The starting design is a 77-residue minibinder modelled against a bacterial acetyltransferase of the GNAT family. It pairs a strand with a target strand and rests its second helix on a target helix.

Target: MEETLRIRRADSRDTNTIAGFNASMAQETENKALDKDATLKGAAYLFENPGYGFYLIAECNGETAGSLMVTYEWSDWRNKFYWWVQSVYIKPEFRRQGIFRAMYENLTAQAKEAGNVCGLRLYVEKENKRAQATYAELGMTPSHYLMYETDF

Starting design: SLLEEVKNLVKSIKNLIKNGGERLVLPLKGFTSAEVAIAAAFQSNIRKNNGELSEKYKKKFEELEKEEKELEEEEKQ

Predicted complex (target, then binder):
Amino acid sequence: MEETLRIRRADSRDTNTIAGFNASMAQETENKALDKDATLKGAAYLFENPGYGFYLIAECNGETAGSLMVTYEWSDWRNKFYWWVQSVYIKPEFRRQGIFRAMYENLTAQAKEAGNVCGLRLYVEKENKRAQATYAELGMTPSHYLMYETDF
Amino acid sequence: SLLEEVKNLVKSIKNLIKNGGERLVLPLKGFTSAEVAIAAAFQSNIRKNNGELSEKYKKKFEELEKEEKELEEEEKQ
Repeated sequence: MEETLRIRRADSRDTNTIAGFNASMAQETENKALDKDATLKGAAYLFENPGYGFYLIAECNGETAGSLMVTYEWSDWRNKFYWWVQSVYIKPEFRRQGIFRAMYENLTAQAKEAGNVCGLRLYVEKENKRAQATYAELGMTPSHYLMYETDF
Repeated sequence: SLLEEVKNLVKSIKNLIKNGGERLVLPLKGFTSAEVAIAAAFQSNIRKNNGELSEKYKKKFEELEKEEKELEEEEKQ
């Protein structure tokens, strides 16, 4: 039996797995414990509201290895959508095998085939040089814009 | 090798046809960016075209299958 990588769009059956990945990411990167109920509801929300985006799943030999979320942003100037890549998580034991690269290229192909997507975007912390290098290797470049935000 | 790359690509596309574009399947090791990009384009086409390849993509797949056979003949030398 060959070792395989499988990439597919997620559905509601993946809710617990995705919520678990998001919790693991928060713990790893911010030493933050997420509220379990809210995290489950947050992941389920996107399946209930597919007009906002979708999740992509990577599986290795039948085990779920990672996930990412895509959310849609309308650009009235381009008359097309941007796809935002968010909540990227690959389990530690599956890292450094090109899995995120394969997910990203799968996503790029989907965006191009859709015909109404003008680009992909993501946020990265200014101090996260490793992730920045990865995105540059994939052909992404820093935006000319600053992100401004306010909390409510 | 080129033959191995084309064989992997043809296999991935056959799996996509069988599973209606639901799941892209790749070898865990040795896949290239080009293989992923091409297979993913087929996946998106099948999903957009109600689980079947469009006529354009059917022709593209036939060309890949032909290339596979030509490369196999070259290796028999």

All structures and binding effects here come from prediction, with none measured in a laboratory.

Binder L24, L26 and L28 form backbone hydrogen bonds with target I7, L5 and E3. Binder F31 lies between the target's strand and helix, and binder residues from S33 to K48 follow that helix from R101 to E113.

## Candidate 1: L28V

Binder L28, in the loop after the strand, packs against target E3 and T4. For the L28V variant, predicted affinity falls relative to the start. The variant cannot be placed reliably, so its contacts are unknown, but valine may be too short here.

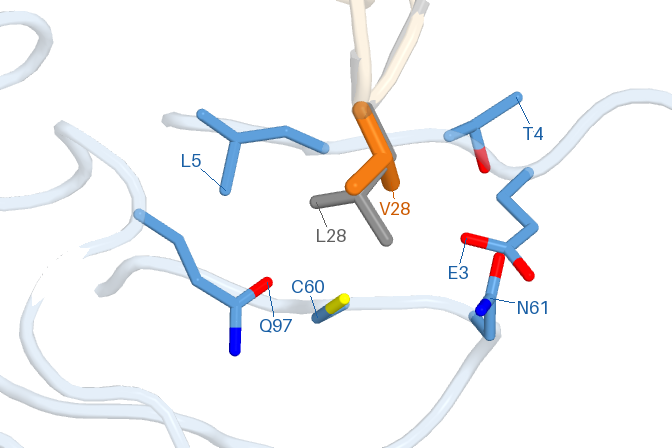
L28V near target E3, T4 and C60, with the old side chain gray, the new one orange and target residues blue. These views use one predicted model apiece and draw its polar contacts as dashes; a bond that most other predictions lack is treated as absent in the text.

## Candidate 2: S44L

Binder S44, on the second helix, lies against target E113. With S44L, the modelled interaction is undermined. No dependable structure results, though leucine plausibly crowds the facing helix.

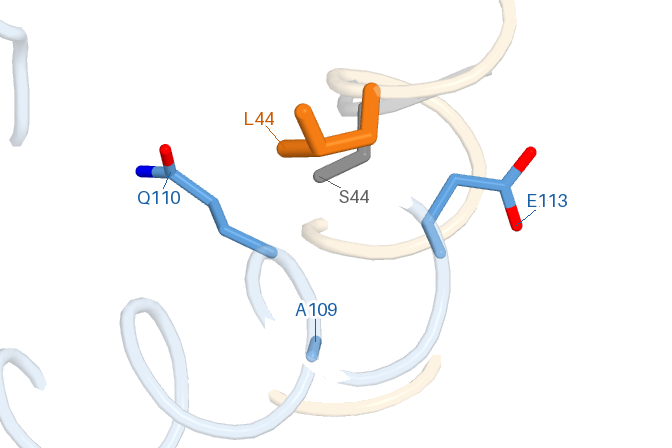
S44L beside target A109, Q110 and E113.

## Candidate 3: A40N

One turn earlier, binder A40 touches target N106. The prediction for A40N reads as a probable loss in affinity. The binding arrangement is uncertain, but there may be little room for more than a methyl group.

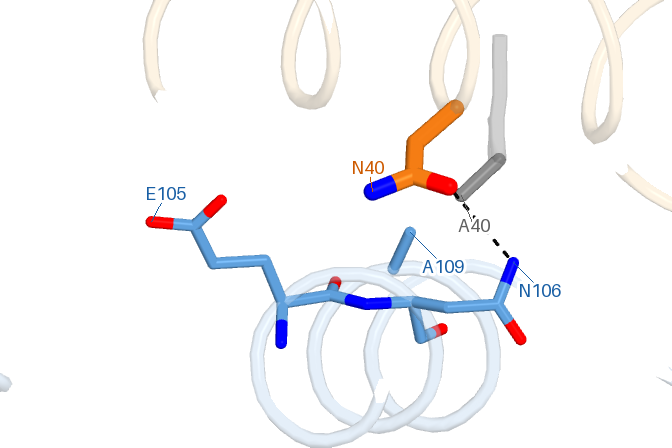
A40N with target E105, N106 and A109.

## Candidate 4: L24H, Q43M and K48R

Binder strand residue L24 pairs with and packs against target I7. On the binder's second helix, Q43 hydrogen-bonds to target N106, and K48 to the backbone of target E113. Evaluated together, these changes give a looser predicted binder than the start. Its placement is unresolved, and no single change can be blamed.

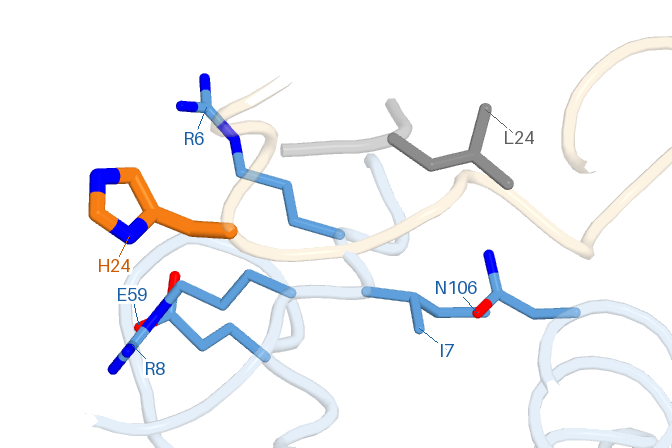
L24H, overlaid on the earlier design's pose, near target R6, I7 and R8.

## Candidate 5: F31D

Binder loop residue F31 nestles among target L5, G98, R101 and A102. F31D likely makes the binder looser, by the prediction. No trustworthy complex emerges, but a carboxylate would presumably lose the ring's packing and be costly to shield from water.

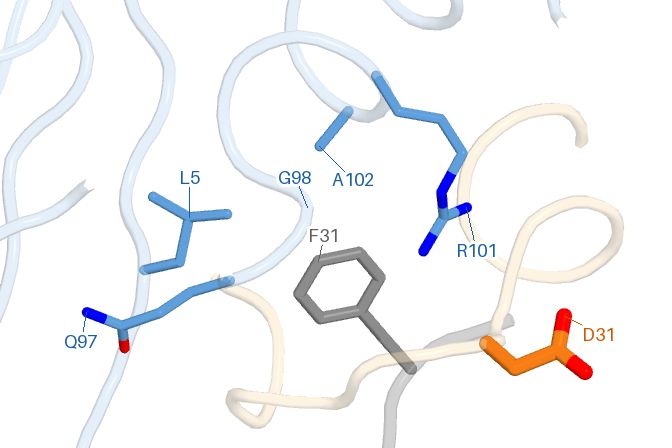
F31D, overlaid on the earlier design's pose, among target L5, G98, R101 and A102.

## Candidate 6: L26I

Binder strand residue L26 meets target L5 through both backbone pairing and packing. For L26I, computed affinity drops, and the binder has no clear position. Since the two side chains are isomers, shape probably matters here beyond hydrophobicity.

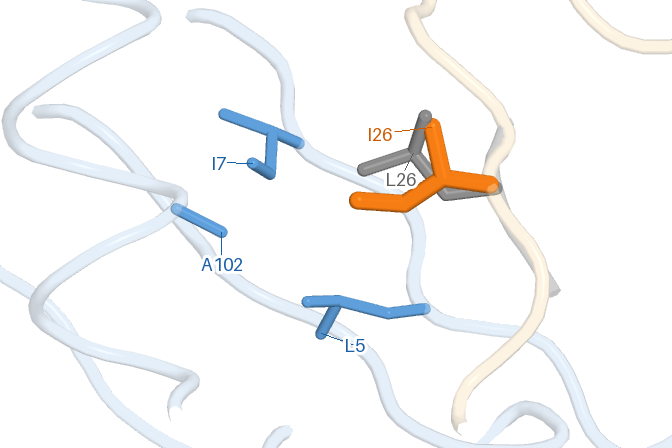
L26I beside target L5, I7 and A102.

## Candidate 7: Q43Y

Binder Q43 hydrogen-bonds from the second helix to target N106. Due to Q43Y, the predicted interaction weakens. The new contacts cannot be established, though a rigid ring may be unable to reproduce the flexible amide's bond.

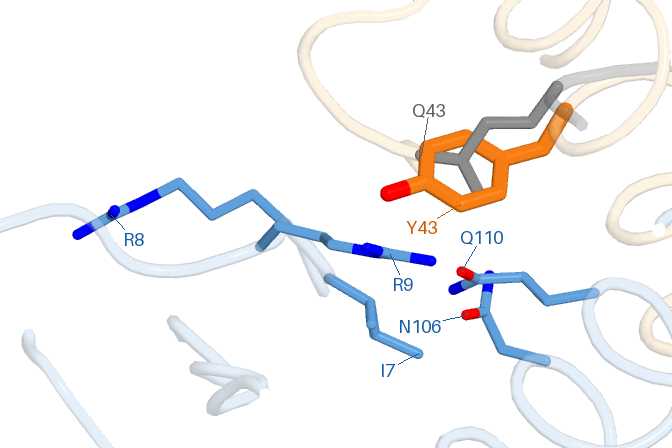
Q43Y near target R9, N106 and Q110.

## Candidate 8: S44N

This change puts an amide at binder S44, which touches target E113. The computed verdict on S44N is a probable loss in affinity, again without a reliable structure. Polar asparagine and nonpolar leucine both lose, suggesting that size is the difficulty.

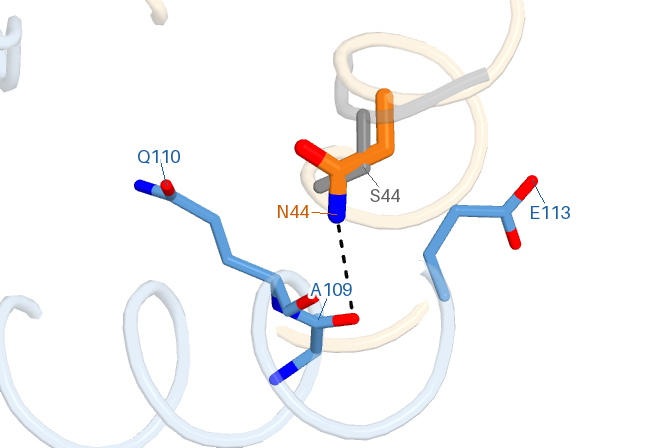
S44N facing target A109, Q110 and E113.

## Candidate 9: L28I

Binder L28, against target E3 and T4, now becomes isoleucine. The resulting binder is expected to hold more loosely than the start, and its placement is uncertain. Isoleucine keeps leucine's size but, like valine, branches next to the backbone, so branching may explain both losses better than length.

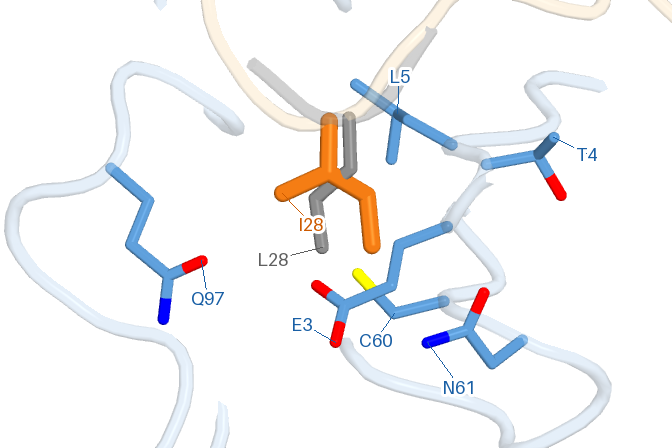
L28I near target E3, T4 and C60.

## Candidate 10: R23E

Binder strand residue R23 lies against target R6 and R8, with its positive charge near that of R6. R23E likely makes a far tighter binder, according to the prediction, and gives the best design so far.

The glutamate keeps that packing and forms a salt bridge with target R6. Turning repulsion into attraction probably outweighs both its proximity to negative target E59 and the lost contact between binder F31 and target R101.

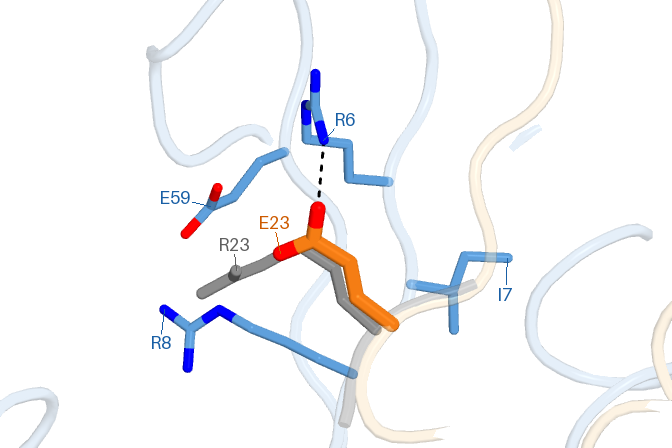
R23E with target R6, R8 and E59.

## Candidate 11: L26Y, A40H and Q43D

Binder L26 pairs with target L5, while binder A40 and Q43 both meet target N106. For this triple variant, predicted affinity falls steeply relative to the best design so far. No convincing complex is found. Extra bulk and a disturbed hydrogen bond may both contribute, but their effects cannot be separated.

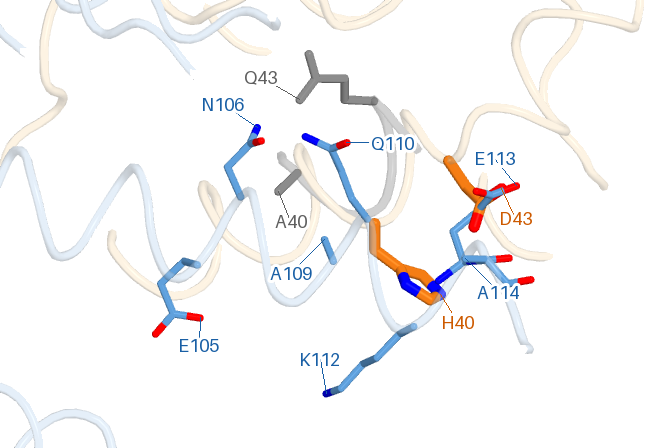
A40H and Q43D, overlaid on the earlier design's pose, near target N106, A109 and Q110.

## Candidate 12: P27I

Binder strand residue P27 only grazes target E2 through L5. With P27I, the modelled interaction is essentially undisturbed. Isoleucine gains packing against target E2, apparently to little benefit, and the change is not kept.

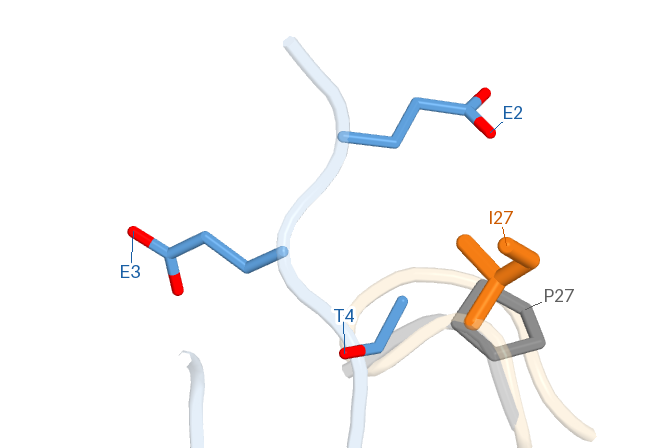
P27I beside target E2, E3 and T4.

## Candidate 13: A37I

Binder A37, on the second helix, scarcely reaches target E105. The prediction for A37I reads as a probable gain in affinity, and it joins R23E in the best design so far.

Isoleucine packs against target E105, and binder S33 switches its hydrogen bond from target R101 to E105. The larger side chain plausibly fills a gap along the glutamate's nonpolar stem.

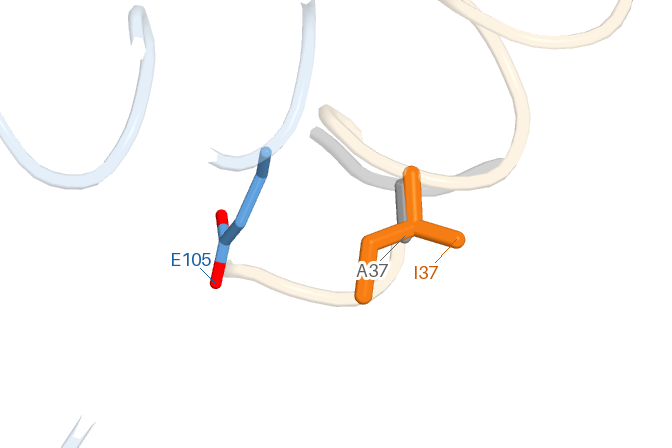
A37I opposite target E105.

## Candidate 14: L28K

Binder L28 now touches target C60 as well as E3 and T4. When L28K is evaluated, the result is a looser predicted binder than the best design so far.

Lysine keeps these contacts and adds a hydrogen bond to target Q97, while binder F31 loses contact with target G98. The contacts do not clearly explain the loss, though partly burying a charge may cost more than the new bond repays.

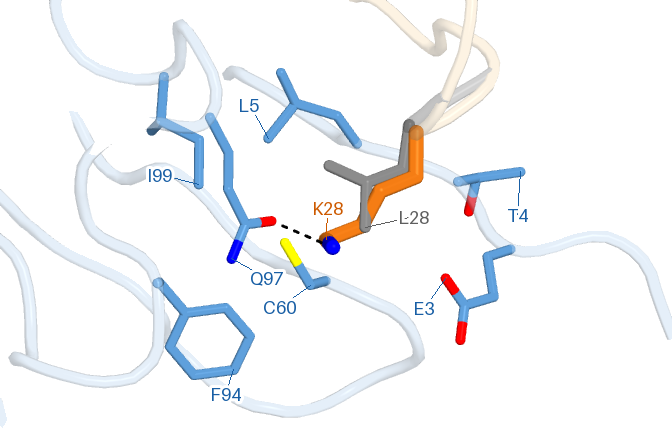
L28K among target E3, T4, C60 and Q97.

## Candidate 15: E23I, I37Y and S44L

Binder E23 forms the salt bridge with target R6, and binder I37 rests on target E105. Binder S44 touches target E113 and now hydrogen-bonds to the backbone of target Q110. Together, the changes likely make the modelled binder far looser.

Binder I23 retains packing without the salt bridge, Y37 shifts to target A109 and K112, and binder L44 meets target Q110 and E113 without the hydrogen bond. Other contacts also rearrange. The lost polar interactions are plausible causes, though only S44L has also lost on its own.

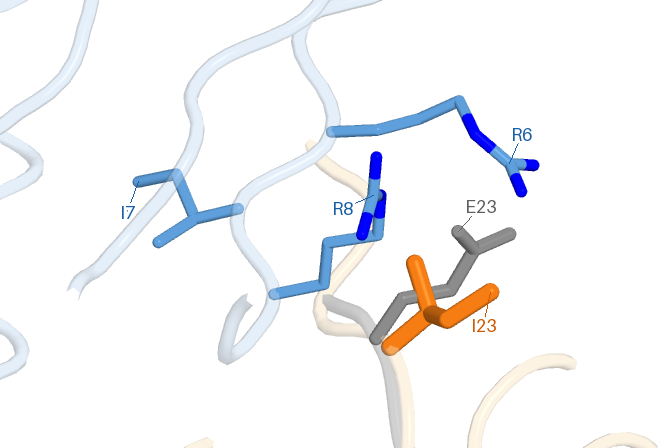
E23I beside target R6, I7 and R8.

## Candidate 16: E22D, A40G and S44A

Binder loop residue E22 only brushes target I7, R8 and R9. Binder A40 touches target N106, and binder S44 meets target Q110 and E113. For this variant, predicted affinity rises, and all three changes enter the best design so far.

Binder D22 and G40 make little contact, while A44 packs against target Q110 and E113 without serine's hydrogen bond. Binder V36 gains contact with target N106, and Y57, on the binder's third helix, packs against and hydrogen-bonds to target E113. Smaller side chains may let the helices settle closer, but no change can be credited individually.

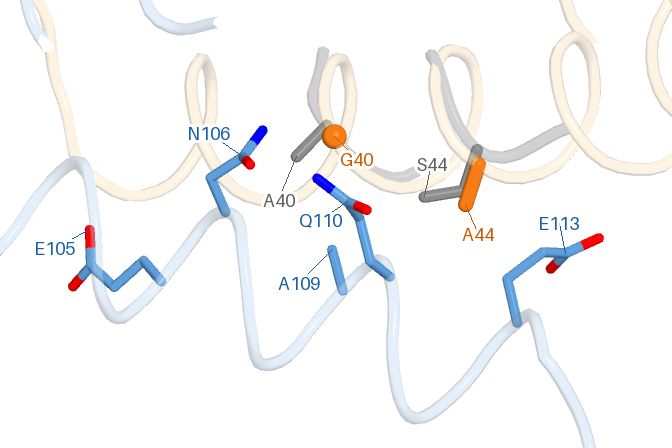
S44A and A40G facing target N106, A109, Q110 and E113.

## Candidate 17: N45I

Binder N45, on the second helix, touches and hydrogen-bonds to target E113. N45I leaves the computed interaction about as strong and is not kept. Isoleucine preserves the packing without the bond, which suggests that this bond adds little overall.

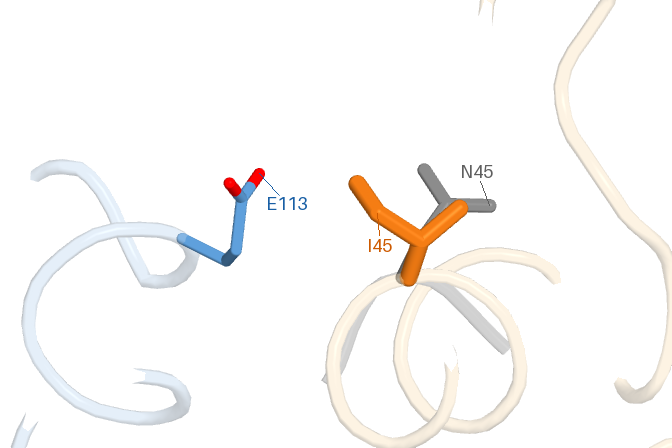
N45I next to target E113.

## The resulting design and the target's preferences

Candidate 16 is the best overall. It carries E22D, R23E, A37I, A40G and S44A, and is predicted to bind far better than the start.

Final design: SLLEEVKNLVKSIKNLIKNGGDELVLPLKGFTSAEVIIAGAFQANIRKNNGELSEKYKKKFEELEKEEKELEEEEKQ

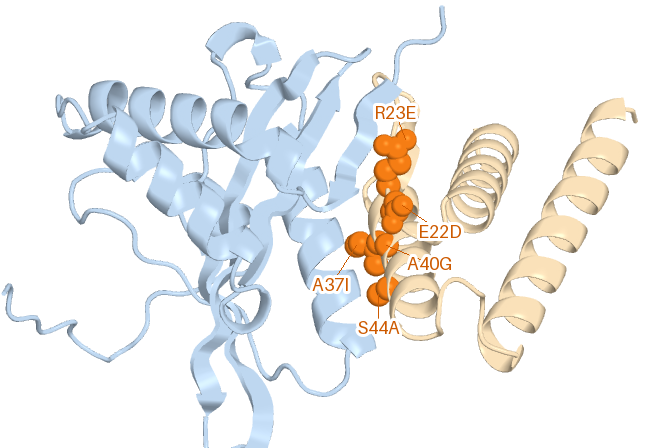
The final complex, with the target pale blue, the binder pale orange and side chains that differ from the start as orange spheres.

Along the target's strand, the predictions favor backbone pairing through binder positions 24, 26 and 28, with a negative side chain at 23 opposite target R6. They prefer leucine at binder 26 and 28, and phenylalanine over aspartate at 31. They disfavor arginine at 23, branching next to the backbone at 26 or 28, and lysine at 28.

Along the target's helix, they favor isoleucine at binder 37 against target E105, and glutamine at binder 43 bonded to target N106. Binder positions 40 and 44 appear to need small side chains: every variant that enlarges either is predicted to bind less well, although glycine and alanine there are supported only as part of a combined change. Binder positions 27 and 45 look more tolerant, each accepting isoleucine with little predicted effect.